A nanobody against a DUF2087 domain-containing protein

The target was a DUF2087 domain-containing protein from Gammaproteobacteria, or possibly one domain of it.

Target sequence: MTALEEAEDLLRKLLRPGRLQGFPSHPDRRDTVLAVAAGALMRRHPYGEKEINELLIDWLKSVRARIDHVTLRRRMVDCGFLKRTRDGSRYLLNYGRVAGVLGDPAPRVDAGVILANARHRTTRT

Starting nanobody: QVQLQESGGGLVQAGGSLRLSCAASGSDISFNPMGWYRQAPGKQREFVAISGITITLYAGSVKGRFTISRDNAKNTVYLQMNSLEPEDTAVYYCNVDLLGREYWGQGTQVTVSA

A model of the two together, with the target as the first chain:
């Protein structure tokens, strides 16, 4: 099973209730969720704070999460999926960290599609 | 493999308009960010505009003058450049960001004369 297939399987389980209810406590599962969220970013774009916030807000909506975007952003920084400049003005995707979780070359995982399939109770293999 | 081909560059007088096109061939790219960067002589390549998955972004220096649009049926992104200024003179590069892979076009020259 590829890293992509493993991440998709985990997301199907986490999204089965019809929403992302919270961050998994287990580090491997937490890292998978954060890597998938980070995969919504463009690899080489230095995001301003407003830009990254808008993107994360939209990602959280796509998985119907009740987690606020500041919490998600902080987790992504703390767990190494985002790099922050010293003055906090810019954010960059840490591709190496994402690839460590999802495989290299890392695929872009569409969590919104996974949620849509879970709500229809359709299994795709 | 994705191949990107830019077109539409050229010489134009200040105040004029150009429309750049970037056609992608190869793998399905419909859910991935595509956009434009530019590099003037002696300067670093800089962001111009990106048609992302959920948001569209513009560099501050081009807001209101440039418009990015996308035709997923043709796997093509466009940059409509209006009110061109000499400072817009650069090689314009198309980019697609597949996360684990990224692709760049060869570039198309835009020259804006005073």
């Amino acid at each position: 099973m590829t890293a992509l297939e493993e991440a998709e399987d985990l997301l199907r389980k986490l999204l089965r209730p019809g929403r992302l209810q919270g961050f998994p406590s287990h580090p491997d599962r937490r890292d998978t969720v954060l890597a998938v969220a980070a995969g919504a970013l463009m690899r080489r774009h230095p995001y301003g704070e407003k830009e990254i916030n808008e993107l994360l807000i939209d990602w959280l909506k796509s998985v119907r999460a009740r987690i606020d975007h500041v919490t998600l952003r902080r987790r992504m920084v703390d767990c190494g999926f985002l790099k922050r400049t010293r003055d906090g003005s810019r954010y960059l995707l840490n591709y190496g960290r994402v690839a460590g979780v999802l495989g290299d070359p890392a695929p872009r995982v569409d969590a919104g599609v996974i949620l849509a399939n879970a709500r229809h109770r359709t299994t795709r293999t | 493999q994705v191949q990107l081909q830019e077109s539409g560059g050229g010489l134009v007088q200040a105040g004029g308009s150009l429309r750049l096109s970037c056609a992608a061939s190869g793998s399905d790219i419909s859910f991935n960010p595509m956009g434009w960067y530019r590099q003037a002589p002696g300067k670093q390549r800089e962001f111009v505009a990106i048609s992302g998955i959920t948001i569209t972004l513009y560099a501050g220096s081009v807001k209101g003058r440039f418009t990015i649009s996308r035709d997923n049926a043709k796997n093509t992104v466009y940059l409509q450049m209006n009110s061109l200024e000499p400072e817009d003179t650069a090689v314009y590069y198309c980019n697609v960001d597949l996360l684990g892979r990224e692709y760049w076009g060869q570039g198309t020259q835009v020259t804006v004369s005073a």

Numbering is sequential along each chain, not by an antibody scheme. The target's site combined a loop bearing Met42, Arg43 and Arg44, a helix bearing Glu51 and Asp58, and another loop bearing Ala106 and Arg108. Of the nanobody's recognition loops, CDR2 reached the helix, while CDR1 and CDR3 met both target loops. All structures and outcomes here were computed, not measured, with binding predicted from a model's interface score.

The first trial, Gly100→Leu in CDR3, was predicted to be severely damaging. Glycine had formed a backbone-to-backbone hydrogen bond with target Ala106, and the variant could not be placed reliably. A side chain may have obstructed that close approach.

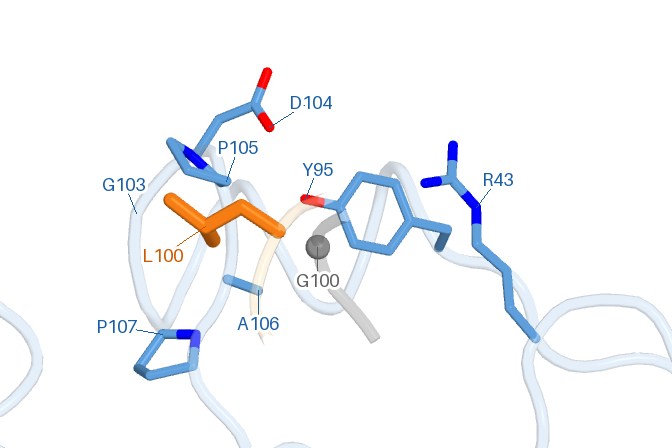
Gly100→Leu overlaid on the earlier pose, with the old residue gray, the new orange, and target residues including Tyr95 and Ala106 blue. Only one of the repeated predictions is pictured each time, with dashes for its possible hydrogen bonds; the discussion ignores those that don't recur across predictions.

With Asn32→Pro in CDR1, predicted affinity increased, and the edit was kept. Asparagine had hydrogen-bonded to target Arg108, which proline only grazed, but binder Ile53 gained a backbone hydrogen bond to target Asp58. Proline's rigid ring may have favored a useful loop shape.

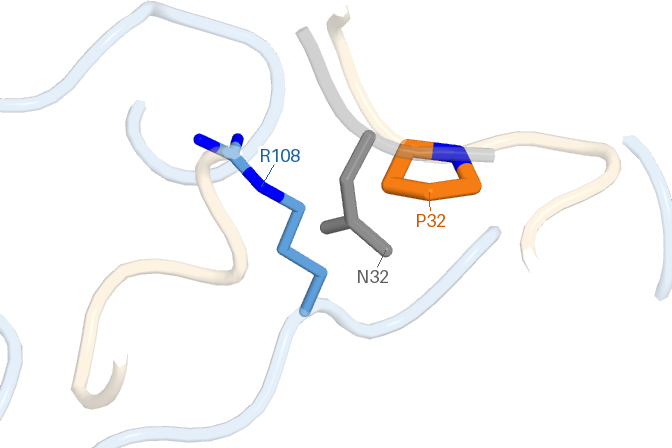
Asn32→Pro beside target Arg108.

The neighboring edit, Pro33→Met, was far inferior by the score to the best design so far. Proline had rested against target Met42 and Arg108, whereas the longer, more flexible methionine gave no dependable pose.

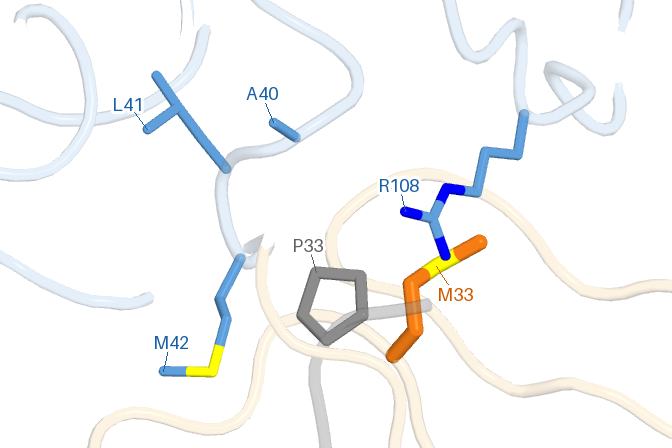
Pro33→Met near target Met42 and Arg108.

Leu98→Val in CDR3 sharply decreased predicted affinity. Both side chains merely brushed target Ala106 and Arg108, so the contacts did not explain the loss.

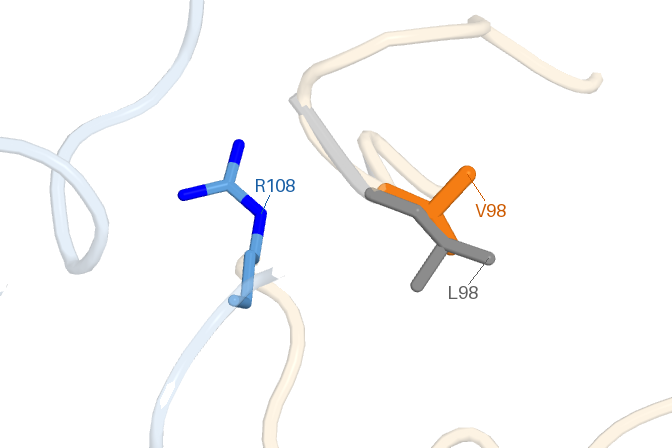
Leu98→Val beside target Arg108.

Leu57→Tyr in CDR2 left the nanobody far less likely to bind, by the model. Leucine had lain against target Tyr47, Glu51 and Leu55. The variant's placement was uncertain, perhaps because the aromatic ring needed more room.

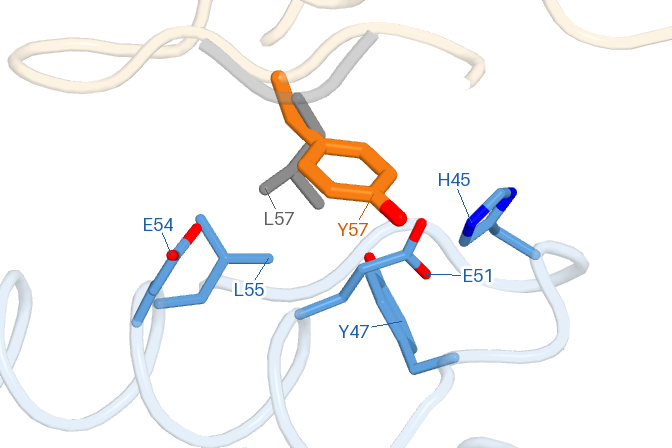
Leu57→Tyr overlaid on the earlier pose, near target Tyr47, Glu51 and Leu55.

Pro33→Gln and Gly35→Val in CDR1, with Arg101→Ile in CDR3, were predicted to be very damaging. Proline had contacted target Met42 and Arg108, glycine had skimmed Met42, and arginine had met Pro105. No reliable complex emerged, and no single edit could be blamed.

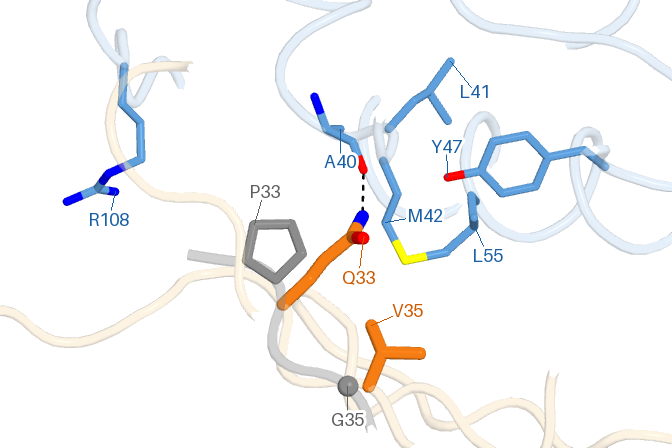
Pro33→Gln and Gly35→Val near target Met42, Tyr47 and Arg108.

Ile55→Ala in CDR2 was superior by the score and was carried forward. Isoleucine had pressed against target Glu54, Leu55 and Asp58. Alanine gave up the Leu55 contact but added a backbone hydrogen bond to Asp58, suggesting that less bulk let the main chain approach the carboxylate.

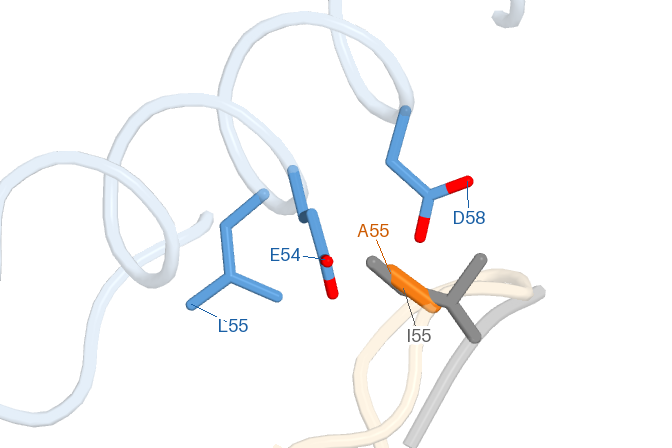
Ile55→Ala beside target Glu54, Leu55 and Asp58.

Together, Asn95→Thr, Asp97→Ser and Glu102→Tyr in CDR3 greatly decreased predicted affinity. Salt bridges from Asp97 to target Arg108 and from Glu102 to target Arg44 disappeared, as did position 95's faint contact with target Met42. The nanobody bound differently in the model, with Ser97 at target Asp58 and Tyr102 at target Leu55, possibly because the charge pairs had helped orient it.

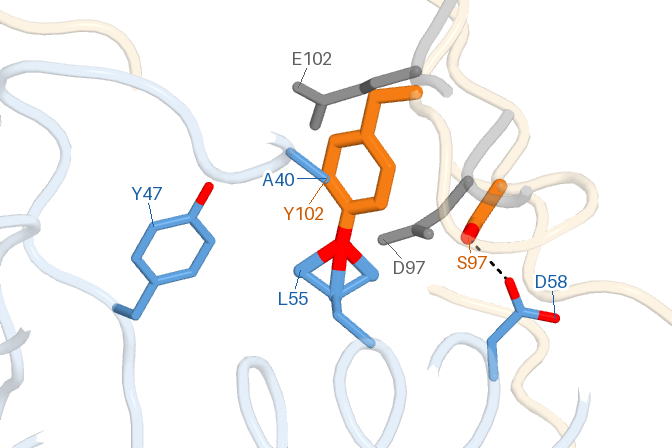
Asp97→Ser and Glu102→Tyr near target Leu55 and Asp58, with the old binder overlaid on the new pose.

Phe31→Asn and Met34→Val in CDR1, with Asp97→Ser, made binding more likely, by the model, and all were kept. Position 31 traded a nonpolar contact with target Val113 for hydrogen bonds to Asp110 and, through its backbone, Arg108. Val34 just reached target Met42, where methionine had made no steady contact. Ser97 stayed against Met42 but lost aspartate's bonds to target Arg43 and Arg108. The new CDR1 bonds may have compensated, although no edit was tested alone.

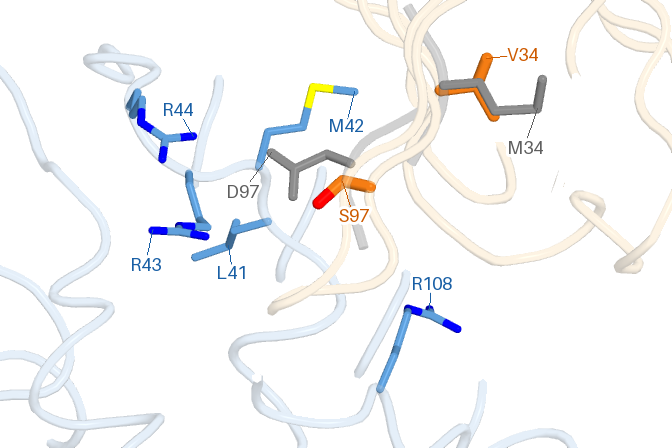
Asp97→Ser and Met34→Val near target Met42, Arg43 and Arg108.

Pro32→His was inferior by the score to this new best design so far. Histidine kept proline's contact with target Arg108 and added a hydrogen bond. As with the original asparagine, that bond seemed to be worth less than proline's restraint of the loop.

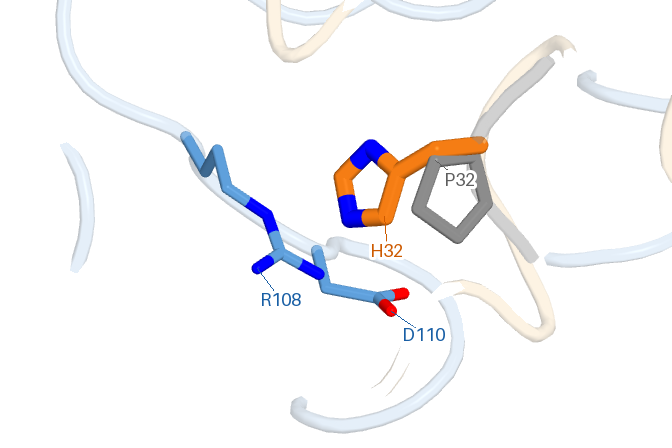
Pro32→His beside target Arg108 and Asp110.

After Asn31→Phe, Pro33→Asn and Ser97→Gly, predicted affinity decreased steeply. Phe31 touched target Arg108 and Asp110 without hydrogen-bonding to them. Asn33 bonded to the backbone of target Ala40 but lost proline's packing against Leu41 and Met42, while Gly97 scarcely reached Met42. Any of these losses could have contributed.

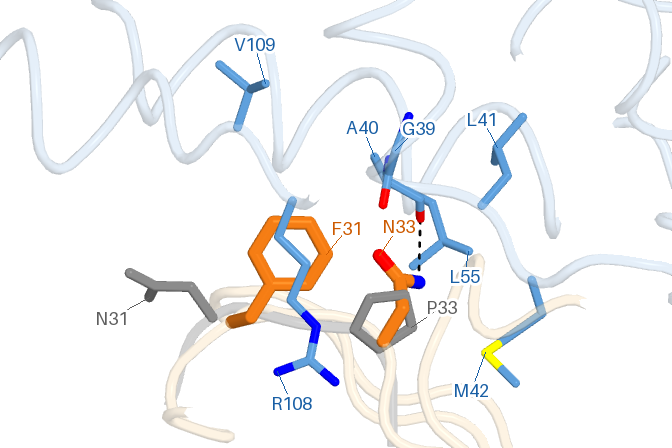
Pro33→Asn and Asn31→Phe near target Ala40, Met42 and Arg108.

The CDR3 edits Asn95→Glu, Leu99→Ile and Glu102→Ala were predicted to be damaging. Glu95 took over the salt bridge to target Arg44 as position 102 lost contact. Ile99 made a backbone hydrogen bond to Arg44 but left leucine's seat among target Gly39, Val98, Ala106 and Arg108. The new polar bonds apparently did not repay the losses.

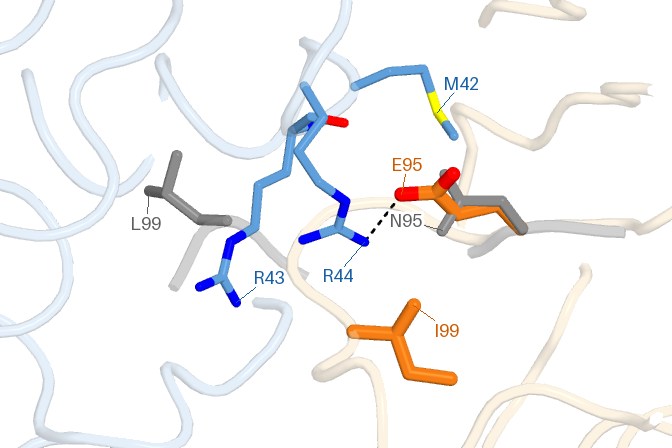
Leu99→Ile and Asn95→Glu near target Met42, Arg43 and Arg44, with the old binder overlaid on the new pose.

Leu98→Glu made the nanobody less likely to bind, by the model. Leucine by now leaned on target Arg108, but glutamate, despite its complementary charge, hardly met it and formed no salt bridge. Binder Ser97 gained hydrogen bonds to Arg108, while Asn31 lost its bonds to the target.

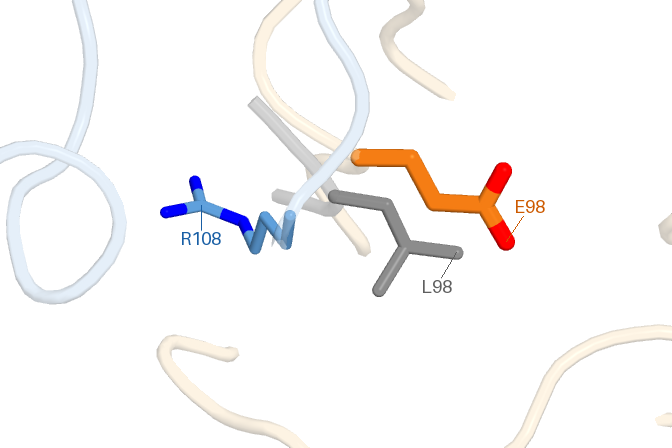
Leu98→Glu beside target Arg108.

Leu99→Lys was far inferior by the score. Leucine's packing against target Gly39, Val98, Ala106 and Arg108 gave way to glancing contacts with Pro105 and Ala106. A positive charge probably suited this largely nonpolar patch beside an arginine poorly.

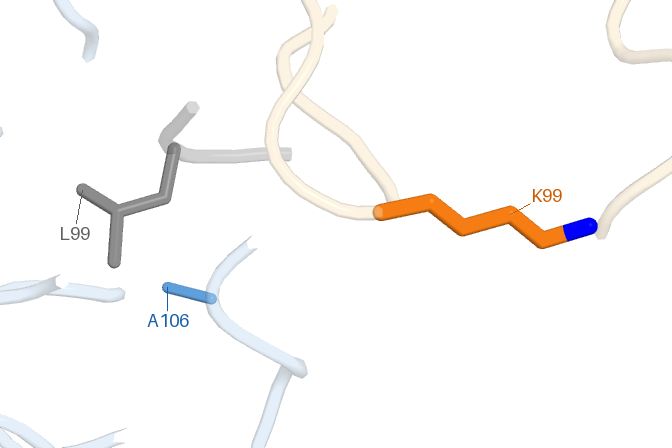
Leu99→Lys near target Ala106, with the old binder overlaid on the new pose.

Thr54→Val in CDR2, with Ser97→Gly and Gly100→Met, decreased predicted affinity. Lacking a hydroxyl, valine kept only the backbone hydrogen bond to target Asp58. Gly97 loosened the contact with target Met42, and Met100 lay against target Arg43 instead of bonding to Ala106. Their effects could not be separated.

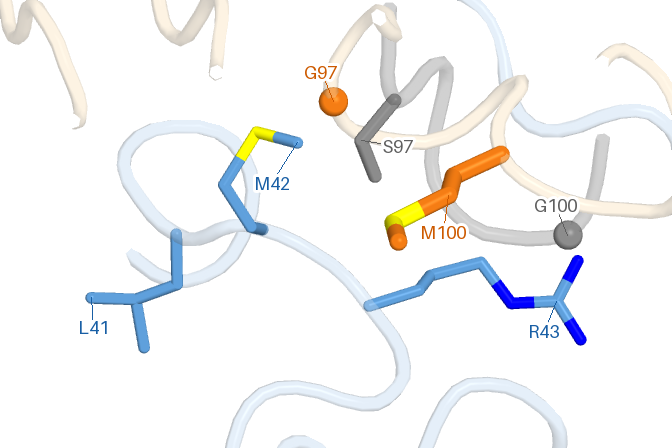
Gly100→Met and Ser97→Gly near target Leu41, Met42 and Arg43, with the old binder overlaid on the new pose.

Gly35→Tyr in CDR1 was predicted to be highly damaging. Glycine had sat at the edge of target Met42, and tyrosine yielded no trustworthy pose, suggesting too little space for a ring.

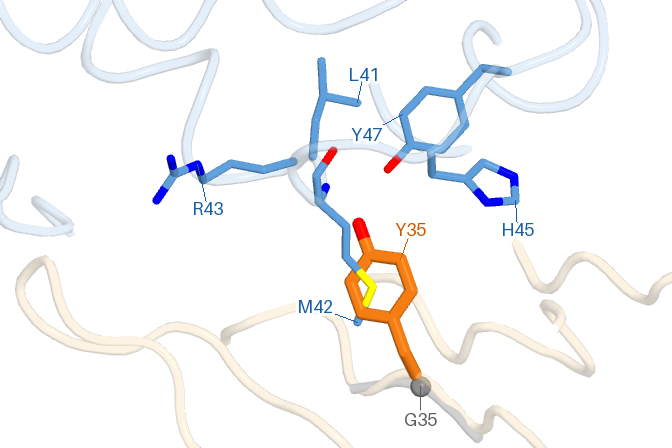
Gly35→Tyr overlaid on the earlier pose, near target Met42, His45 and Tyr47.

Gly100→Phe made binding much less likely, by the model. The ring lay against target Ala38, Gly39, Leu93, Tyr95, Val98 and Ala106, but the backbone bond to Ala106 vanished, and binder Leu99 lost its hold on Gly39 and Val98. The new packing appeared to displace more valuable interactions.

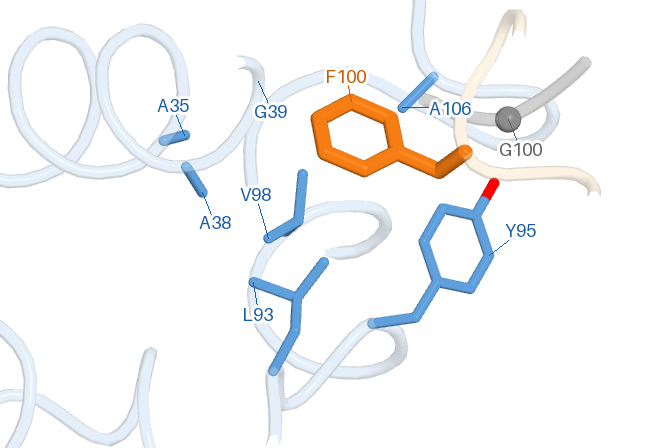
Gly100→Phe among target Gly39, Tyr95, Val98 and Ala106.

The best design overall came from the ninth trial and carried Phe31→Asn, Asn32→Pro, Met34→Val, Ile55→Ala and Asp97→Ser. It was far superior to the start by the score, with a confidently predicted interface.

Final nanobody: QVQLQESGGGLVQAGGSLRLSCAASGSDISNPPVGWYRQAPGKQREFVAISGITATLYAGSVKGRFTISRDNAKNTVYLQMNSLEPEDTAVYYCNVSLLGREYWGQGTQVTVSA

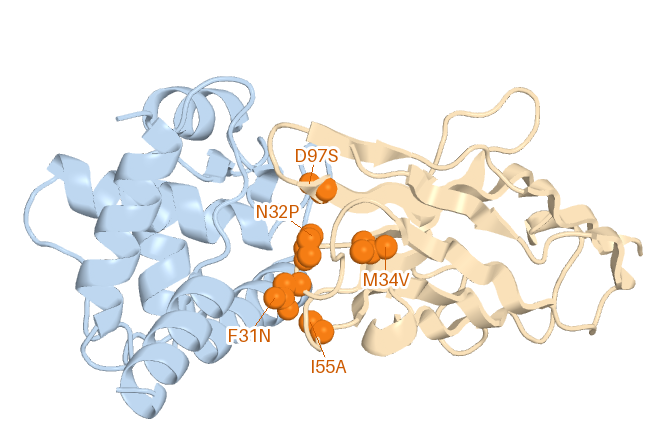
The final complex, with the target pale blue, the binder pale orange and side chains that differ from the start as orange spheres.

In CDR1, the predictions favored rigid Pro32 beside target Arg108 and compact Pro33 against target Ala40, Leu41 and Met42. Polar Asn31, bonding to target Arg108 and Asp110, was favored as part of a set with Val34 and Ser97. In CDR2, they favored a small residue at 55, hydrogen bonds from positions 53 to 55 to target Asp58, and leucine at 57 against the helix. In CDR3, they favored nonpolar leucines at 98 and 99 and glycine at 100 for its backbone bond to target Ala106. Acidic Glu102 paired with target Arg44, though it was never edited alone. The changes to avoid, by the model, were added bulk at binder positions 33, 35, 57 and 100, valine or glutamate at 98, and lysine at 99.